The binder, a nanobody, covers a mostly helical patch of a DUF2249 domain-containing protein, along with a loop residue and parts of the nearby strands. All structures and binding effects here are computed; nothing has been measured.

Target: MAQENIELSEKPGDSGCACGHHHVEFPELDVQQIPGEVRHATIFGALEAIQPGRGLIIRTTHDPIPLLQQLGQRHPGKYNMEYLERGPQQWRIQFTLA

Starting binder: QVQLVESGGGSVQPGESLRLSCQASGRNGNINVMAWYRQAPGKQRELVARIYFYGLKVYGDSAWGRFTISRDNTRNTVYLQMTSLNVEDTAVYYCNGLQFSPENYDEMDEYWGRGTQVTVSS

Predicted starting complex, target first:
Amino acid sequence: MAQENIELSEKPGDSGCACGHHHVEFPELDVQQIPGEVRHATIFGALEAIQPGRGLIIRTTHDPIPLLQQLGQRHPGKYNMEYLERGPQQWRIQFTLA
Amino acid sequence: QVQLVESGGGSVQPGESLRLSCQASGRNGNINVMAWYRQAPGKQRELVARIYFYGLKVYGDSAWGRFTISRDNTRNTVYLQMTSLNVEDTAVYYCNGLQFSPENYDEMDEYWGRGTQVTVSS
Repeated sequence: MAQENIELSEKPGDSGCACGHHHVEFPELDVQQIPGEVRHATIFGALEAIQPGRGLIIRTTHDPIPLLQQLGQRHPGKYNMEYLERGPQQWRIQFTLA
Repeated sequence: QVQLVESGGGSVQPGESLRLSCQASGRNGNINVMAWYRQAPGKQRELVARIYFYGLKVYGDSAWGRFTISRDNTRNTVYLQMTSLNVEDTAVYYCNGLQFSPENYDEMDEYWGRGTQVTVSS
């Protein structure tokens, strides 16, 4: 019963779905549209609200290194993180629960 | 003020390995994020690998599968283990560090080493 997913050579970080790999649509948050005064709190609130089996994509205009450091410091080991897009115009990072 | 000092560069033949080290000195506290970048002649500086204090690692395309970044937080030292080196890996390798400001943890100060030369030639 081999799956006809030709992208199997691309090792699943996509493991676990019954159909092989398919793209799960997670909400995407464009952080530039959040007012700066509440941006950090809004992003962390959204990340902390992720439910098991769900995820969130953060879209930024710069590599969000401070965010990633702070998230890992506040919640060690809680999240899996995957870069979906690495600039130069935008970064998209997917977060799921580990 | 923080100084980053690289070591371990040198000349090797293709297929050989090198281990780079970078030690931060001159301040209290750990460097939050440490990284290796490289710049070959005529090319732009590119990320090789980055490691966060809590252990997350991010690799650039050039390092994938061949290089491993690690850190010793008690010595404020970052390492880059390079294997299966080829001629395209010839570059100056730069240590990079980011540390939150003591007065404002929303800001990060950035530090660069002077670089260490890695030369791969047959």

Numbering is sequential along each chain, not by an antibody scheme. Mutations are always in the binder. Each design is built from and compared with the incumbent, the best so far.

## Design 1

Is the Y54->N, F100->I design predicted to bind worse than the incumbent?

Result: Yes, it is worse, with no reliable pose. In CDR2, Y54 hydrogen-bonds to the backbone of target L68 and touches L68, Q69 and G72. In CDR3, F100 covers target P66, Q69 and Q70. Either smaller replacement could leave a gap.

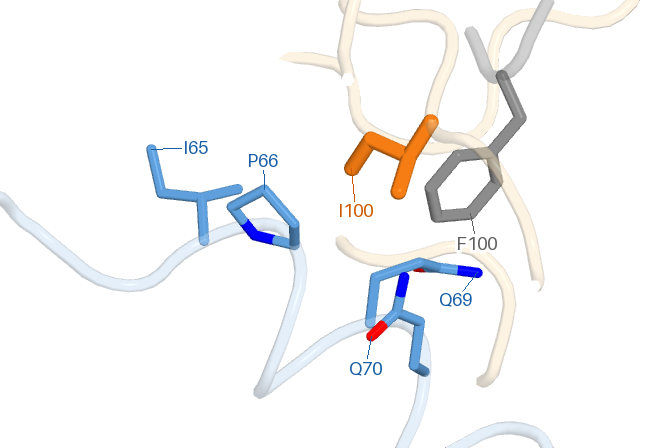
F100->I near target I65, P66, Q69 and Q70, with the old side chain gray, the new orange and the target blue. In every panel, a dashed line is a polar contact in that particular model; the text counts only contacts that most of the models share.

## Design 2

How does the Y52->T, F53->Y design fare in the prediction?

Result: It fares far worse and cannot be placed with confidence. Of these CDR2 residues, Y52 lies against target I65, L68 and Q69, while F53 hydrogen-bonds to Q69 through its backbone. Threonine probably cannot fill the tyrosine's space, though F53->Y may also contribute.

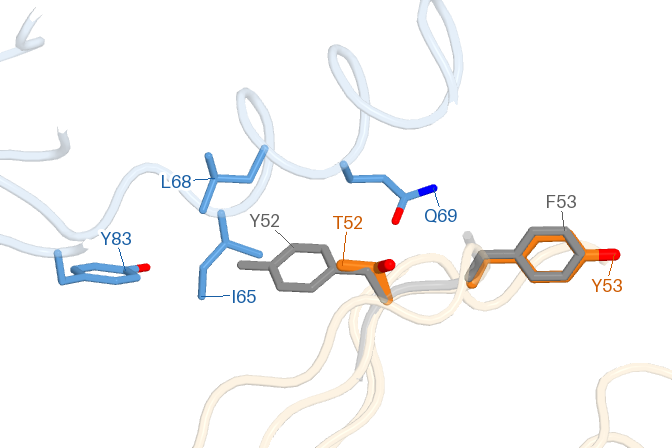
Y52->T and F53->Y, laid onto the earlier pose, near target I65, L68 and Q69.

## Design 3

Is F100->M with E103->G predicted to be harmful or helpful?

Result: Helpful, apparently, and this becomes the incumbent. Flexible, nonpolar M100 keeps the phenylalanine's contacts with target P66, Q69 and Q70. Position 103, also in CDR3, has no lasting contact before or after. Binder Y105 gains contact with target Q70, while F53 loses its backbone bond to Q69. Neither mutation can be credited alone.

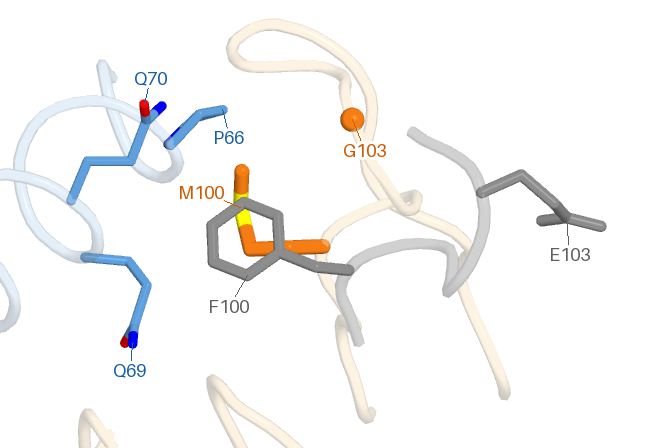
F100->M and E103->G near target P66, Q69 and Q70, with the old binder laid onto the new pose.

## Design 4

Does Y54->N with Y105->L sacrifice predicted binding strength?

Result: Yes, a great deal, and no dependable pose emerges. In this incumbent, Y54 touches target G72 and Q73, while CDR3's Y105 touches H40 and Q70 and hydrogen-bonds to Q70 through its backbone. Both designs containing N54 have lost, casting suspicion on it without isolating it.

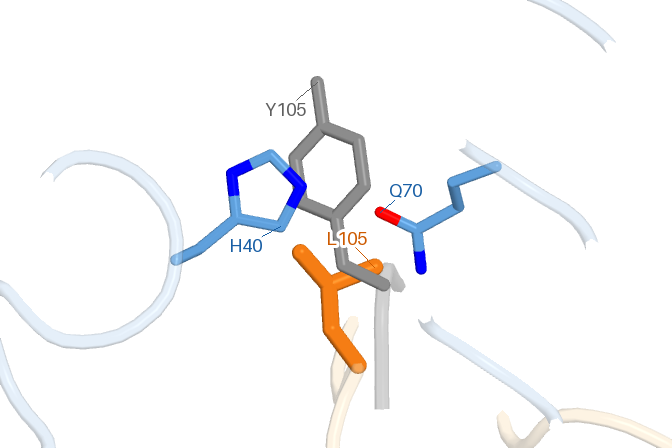
Y105->L near target H40 and Q70.

## Design 5

Does Y52->H compromise predicted recognition of the target?

Result: Yes, recognition is compromised. Histidine still meets target L68 and Q69, adding a hydrogen bond to Q69, but loses I65. The pose shifts: binder R50 gains a hydrogen bond to target Y83, and binder L56 leaves L68. The new bonds seem not to repay the lost hydrophobic contact.

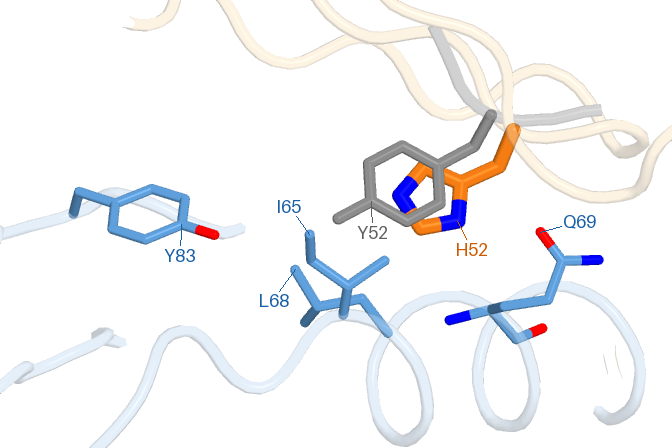
Y52->H near target I65, L68, Q69 and Y83.

## Design 6

Is the K57->Y, M108->Y design expected to bind worse than the incumbent?

Result: Yes, far worse, and its placement is uncertain. K57 in CDR2 has no persistent target contact, whereas M108 in CDR3 rests against target I65 and P66. A rigid ring may fit there less well than methionine, but the mutations are not tested separately.

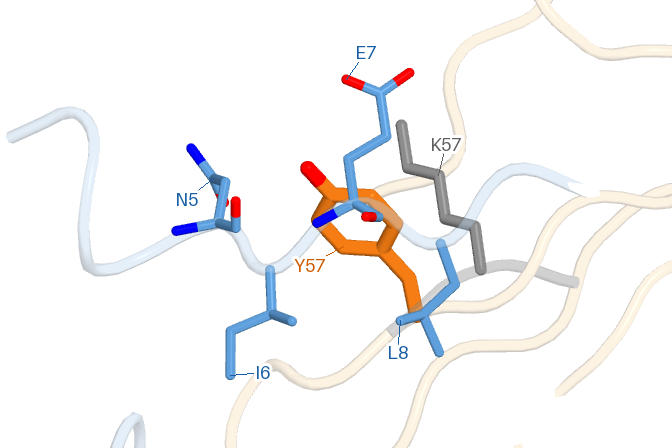
K57->Y near target N5, I6, E7 and L8.

## Design 7

How does the N32->D, Y105->K design fare in the prediction?

Result: It fares better and becomes the incumbent. In CDR1, D32 keeps the asparagine's contact with target Q69 and adds a hydrogen bond, a natural pairing of carboxylate and amide. K105 gives up the tyrosine's packing against target Q70 but retains H40 and the backbone bond to Q70. The ring thus seems dispensable, although either mutation could supply the gain.

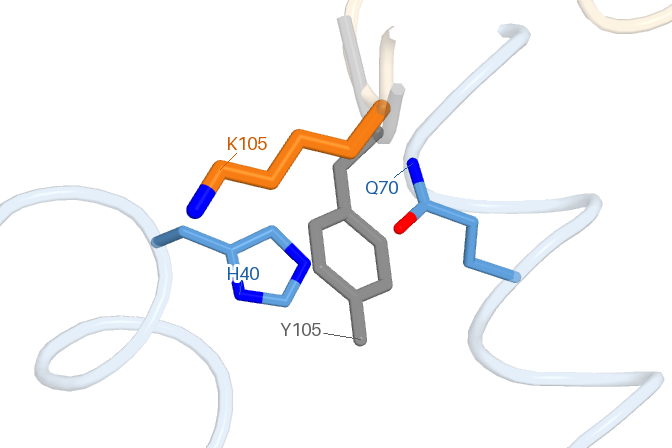
Y105->K near target H40 and Q70.

## Design 8

Is F53->S predicted to be harmful or helpful?

Result: Helpful, apparently, so it joins the incumbent. F53 only grazes target Q69, whereas serine hydrogen-bonds to it through both backbone and side chain. Binder Y54 regains its bond to the target L68 backbone and its packing against L68 and Q69. Meanwhile, binder D32 loses its bond to Q69, and L56 leaves target L68 and M81. A small polar residue probably lets CDR2 settle better against the helix.

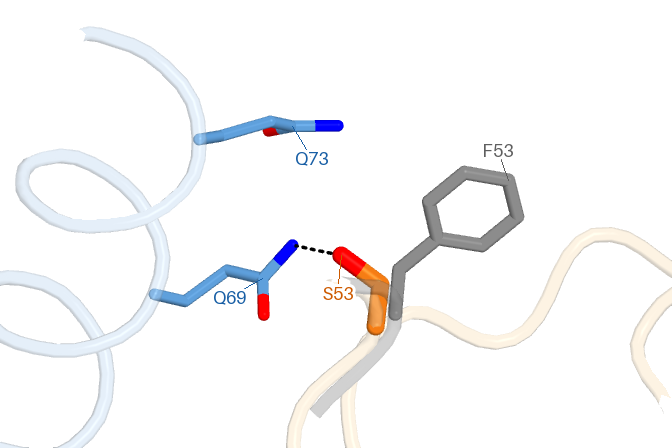
F53->S near target Q69 and Q73.

## Design 9

Does Y54->L sacrifice predicted binding strength?

Result: Yes, a large amount. Leucine meets target Q73 and P76 instead of L68, Q69 and G72, and its side chain cannot hydrogen-bond to the L68 backbone. Binder L56 regains target M81, while M100 loses P66. Hydrophobicity alone seems insufficient at position 54.

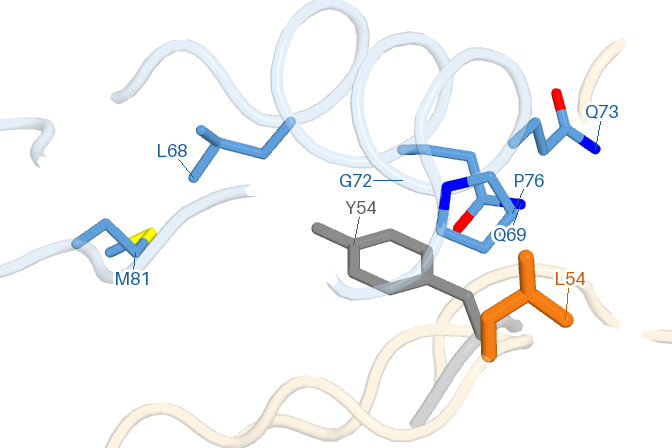
Y54->L near target L68, Q69, G72, Q73 and P76.

## Design 10

Does Y59->L with D106->S compromise predicted recognition?

Result: No, recognition is about the same, and the incumbent stays. CDR2 position 59 hydrogen-bonds to target R86 through its backbone, which leucine does too. In CDR3, D106 brushes target P66, and serine brushes H40 and P66. Binder M100 loses P66 without evident net cost.

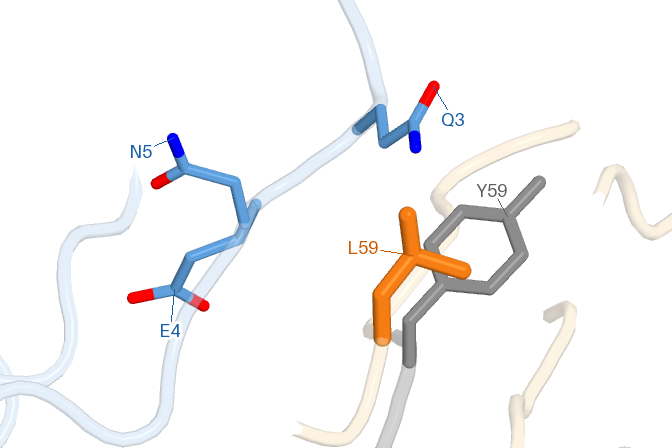
Y59->L near target Q3, E4 and N5.

## Design 11

Is the Y54->I design predicted to bind worse than the incumbent?

Result: Yes, far worse. Isoleucine keeps target Q69 and G72 and adds Q73 and M81, but loses both the packing and the hydrogen bond at L68. Binder Y52 gains a hydrogen bond to target Y83, and L56 reaches L68, yet these do not compensate. As with leucine, the missing ring and hydroxyl are the likely cause.

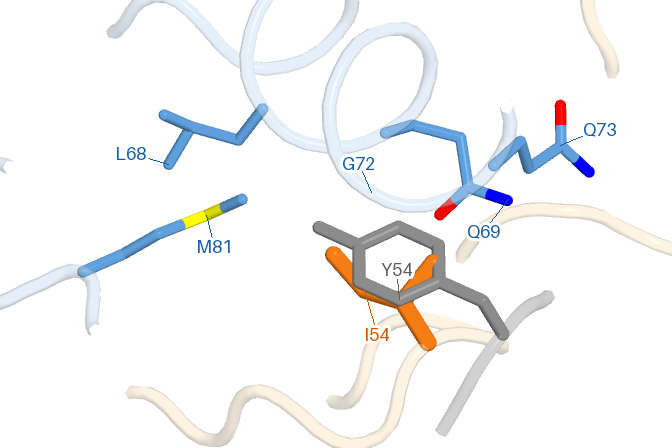
Y54->I near target L68, Q69, G72, Q73 and M81.

## Design 12

How does the R50->N, Y52->G design fare in the prediction?

Result: It fares far worse, with no convincing pose. R50 in CDR2 forms a salt bridge with target D63 and lies against I65; asparagine is shorter and uncharged. Glycine removes the ring covering target I65, L68 and Q69. Either loss could be responsible.

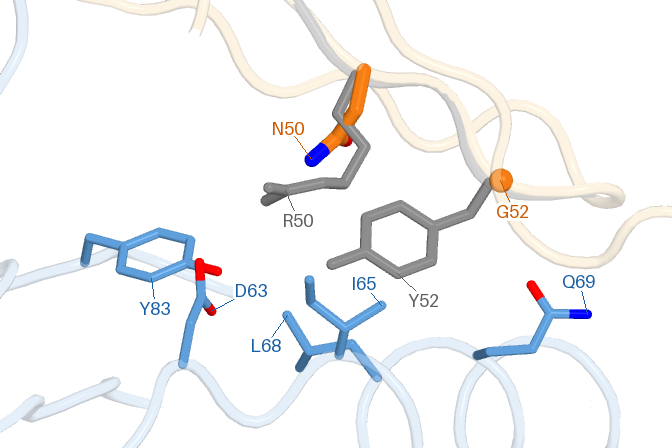
R50->N and Y52->G, laid onto the earlier pose, near target D63, I65, L68 and Q69.

## Design 13

Is Y52->F with Y54->E predicted to be harmful or helpful?

Result: Very harmful, apparently. F52 preserves the tyrosine's contacts with target I65, L68 and Q69. E54 touches only target G72 and Q73, losing Q69 and the hold on L68, while binder L56 gains M81. Glutamate is the likelier culprit, since its carboxylate cannot donate a hydrogen bond to a backbone carbonyl, but it is not tested alone.

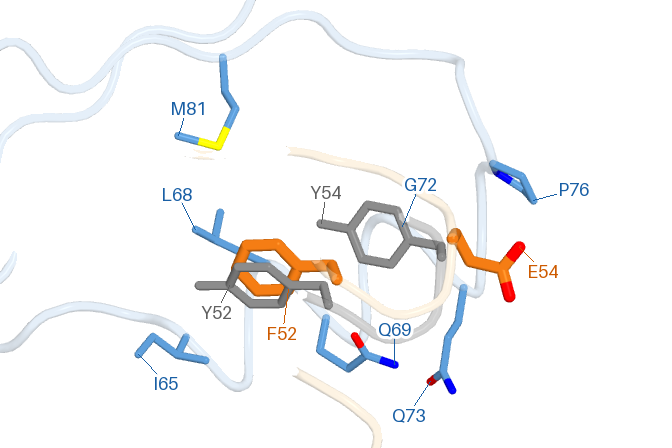
Y52->F and Y54->E near target I65, L68, Q69, G72 and Q73.

## Design 14

Does S101->P sacrifice predicted binding strength?

Result: No, strength is roughly preserved, and the incumbent stays. Neither serine nor proline makes a sustained target contact, and CDR3 seems to tolerate the stiffer backbone here.

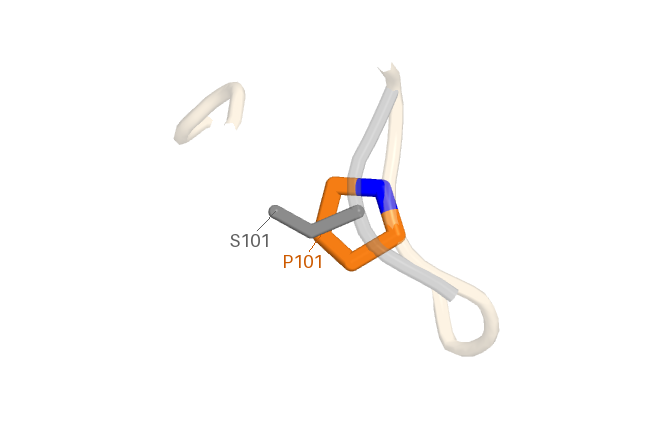
S101->P, with no target residue close enough to be drawn.

## Design 15

Does R50->P compromise predicted recognition?

Result: Yes, severely, and no trustworthy pose remains. Proline cannot form arginine's salt bridge with target D63 and is unlikely to replace its contact with I65. It may also distort the binder's backbone, so the loss need not reflect charge alone.

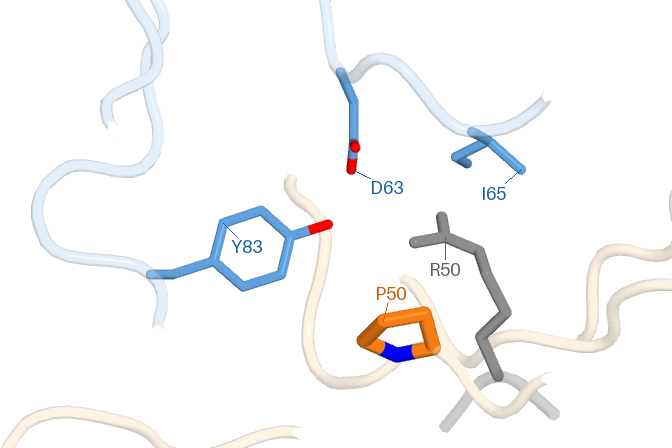
R50->P near target D63, I65 and Y83.

## Design 16

Is the Y54->G, V58->I design expected to bind worse than the incumbent?

Result: Yes, far worse. Glycine loses the tyrosine's hold on target L68 and Q69 and only skims G72 and Q73. In CDR2, I58 touches target Y83 just as valine does. Binder S53 gains a hydrogen bond to target Q73, and L56 gains M81. Given the other replacements at 54, losing tyrosine probably explains the result.

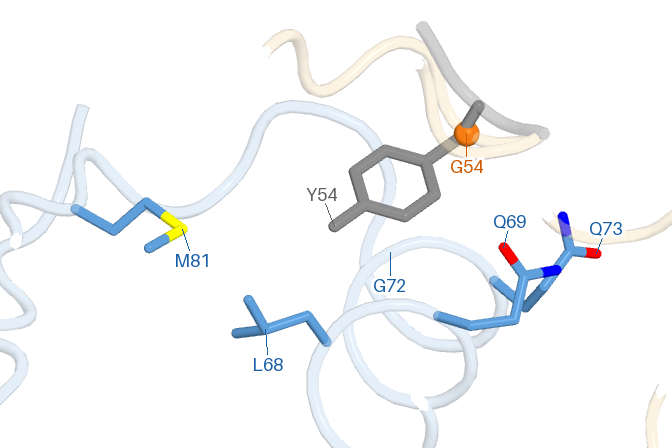
Y54->G near target L68, Q69, G72, Q73 and M81.

## What this target wants

Design 8 is the best overall, carrying N32->D, F53->S, F100->M, E103->G and Y105->K. It is predicted to bind far better than the starting nanobody, with a confidently modelled interface.

Final binder: QVQLVESGGGSVQPGESLRLSCQASGRNGNIDVMAWYRQAPGKQRELVARIYSYGLKVYGDSAWGRFTISRDNTRNTVYLQMTSLNVEDTAVYYCNGLQMSPGNKDEMDEYWGRGTQVTVSS

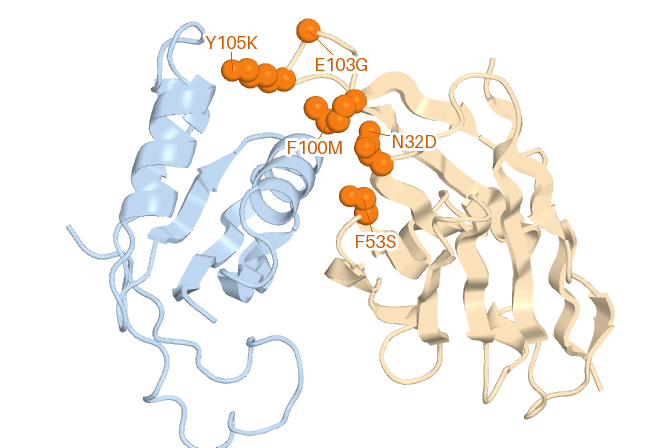
The final complex, with the target pale blue, the binder pale orange and side chains that differ from the start as orange spheres.

The predictions favor an interface built around CDR2. They keep arginine at binder position 50 to pair with target D63, and a large aromatic at 52 to cover I65, L68 and Q69. They favor small, polar serine at 53 to bond with Q69, and tyrosine at 54 to lie along the helix and bond to the L68 backbone.

Around this core, nonpolar binder residues V33, L98, M100 and M108 cover target I65 and P66, and V58 meets Y83. Binder D32 beside Q69 and K105 beside H40 are favored as a pair. Positions 59 and 105 hydrogen-bond through their backbones and accept more than one side chain, while 101 and 106 also appear permissive.

The predictions argue against proline at 50, a smaller polar ring at 52 and, most consistently, replacing Y54 with an aliphatic, small or acidic residue. New contacts elsewhere do not make up for those losses in these models.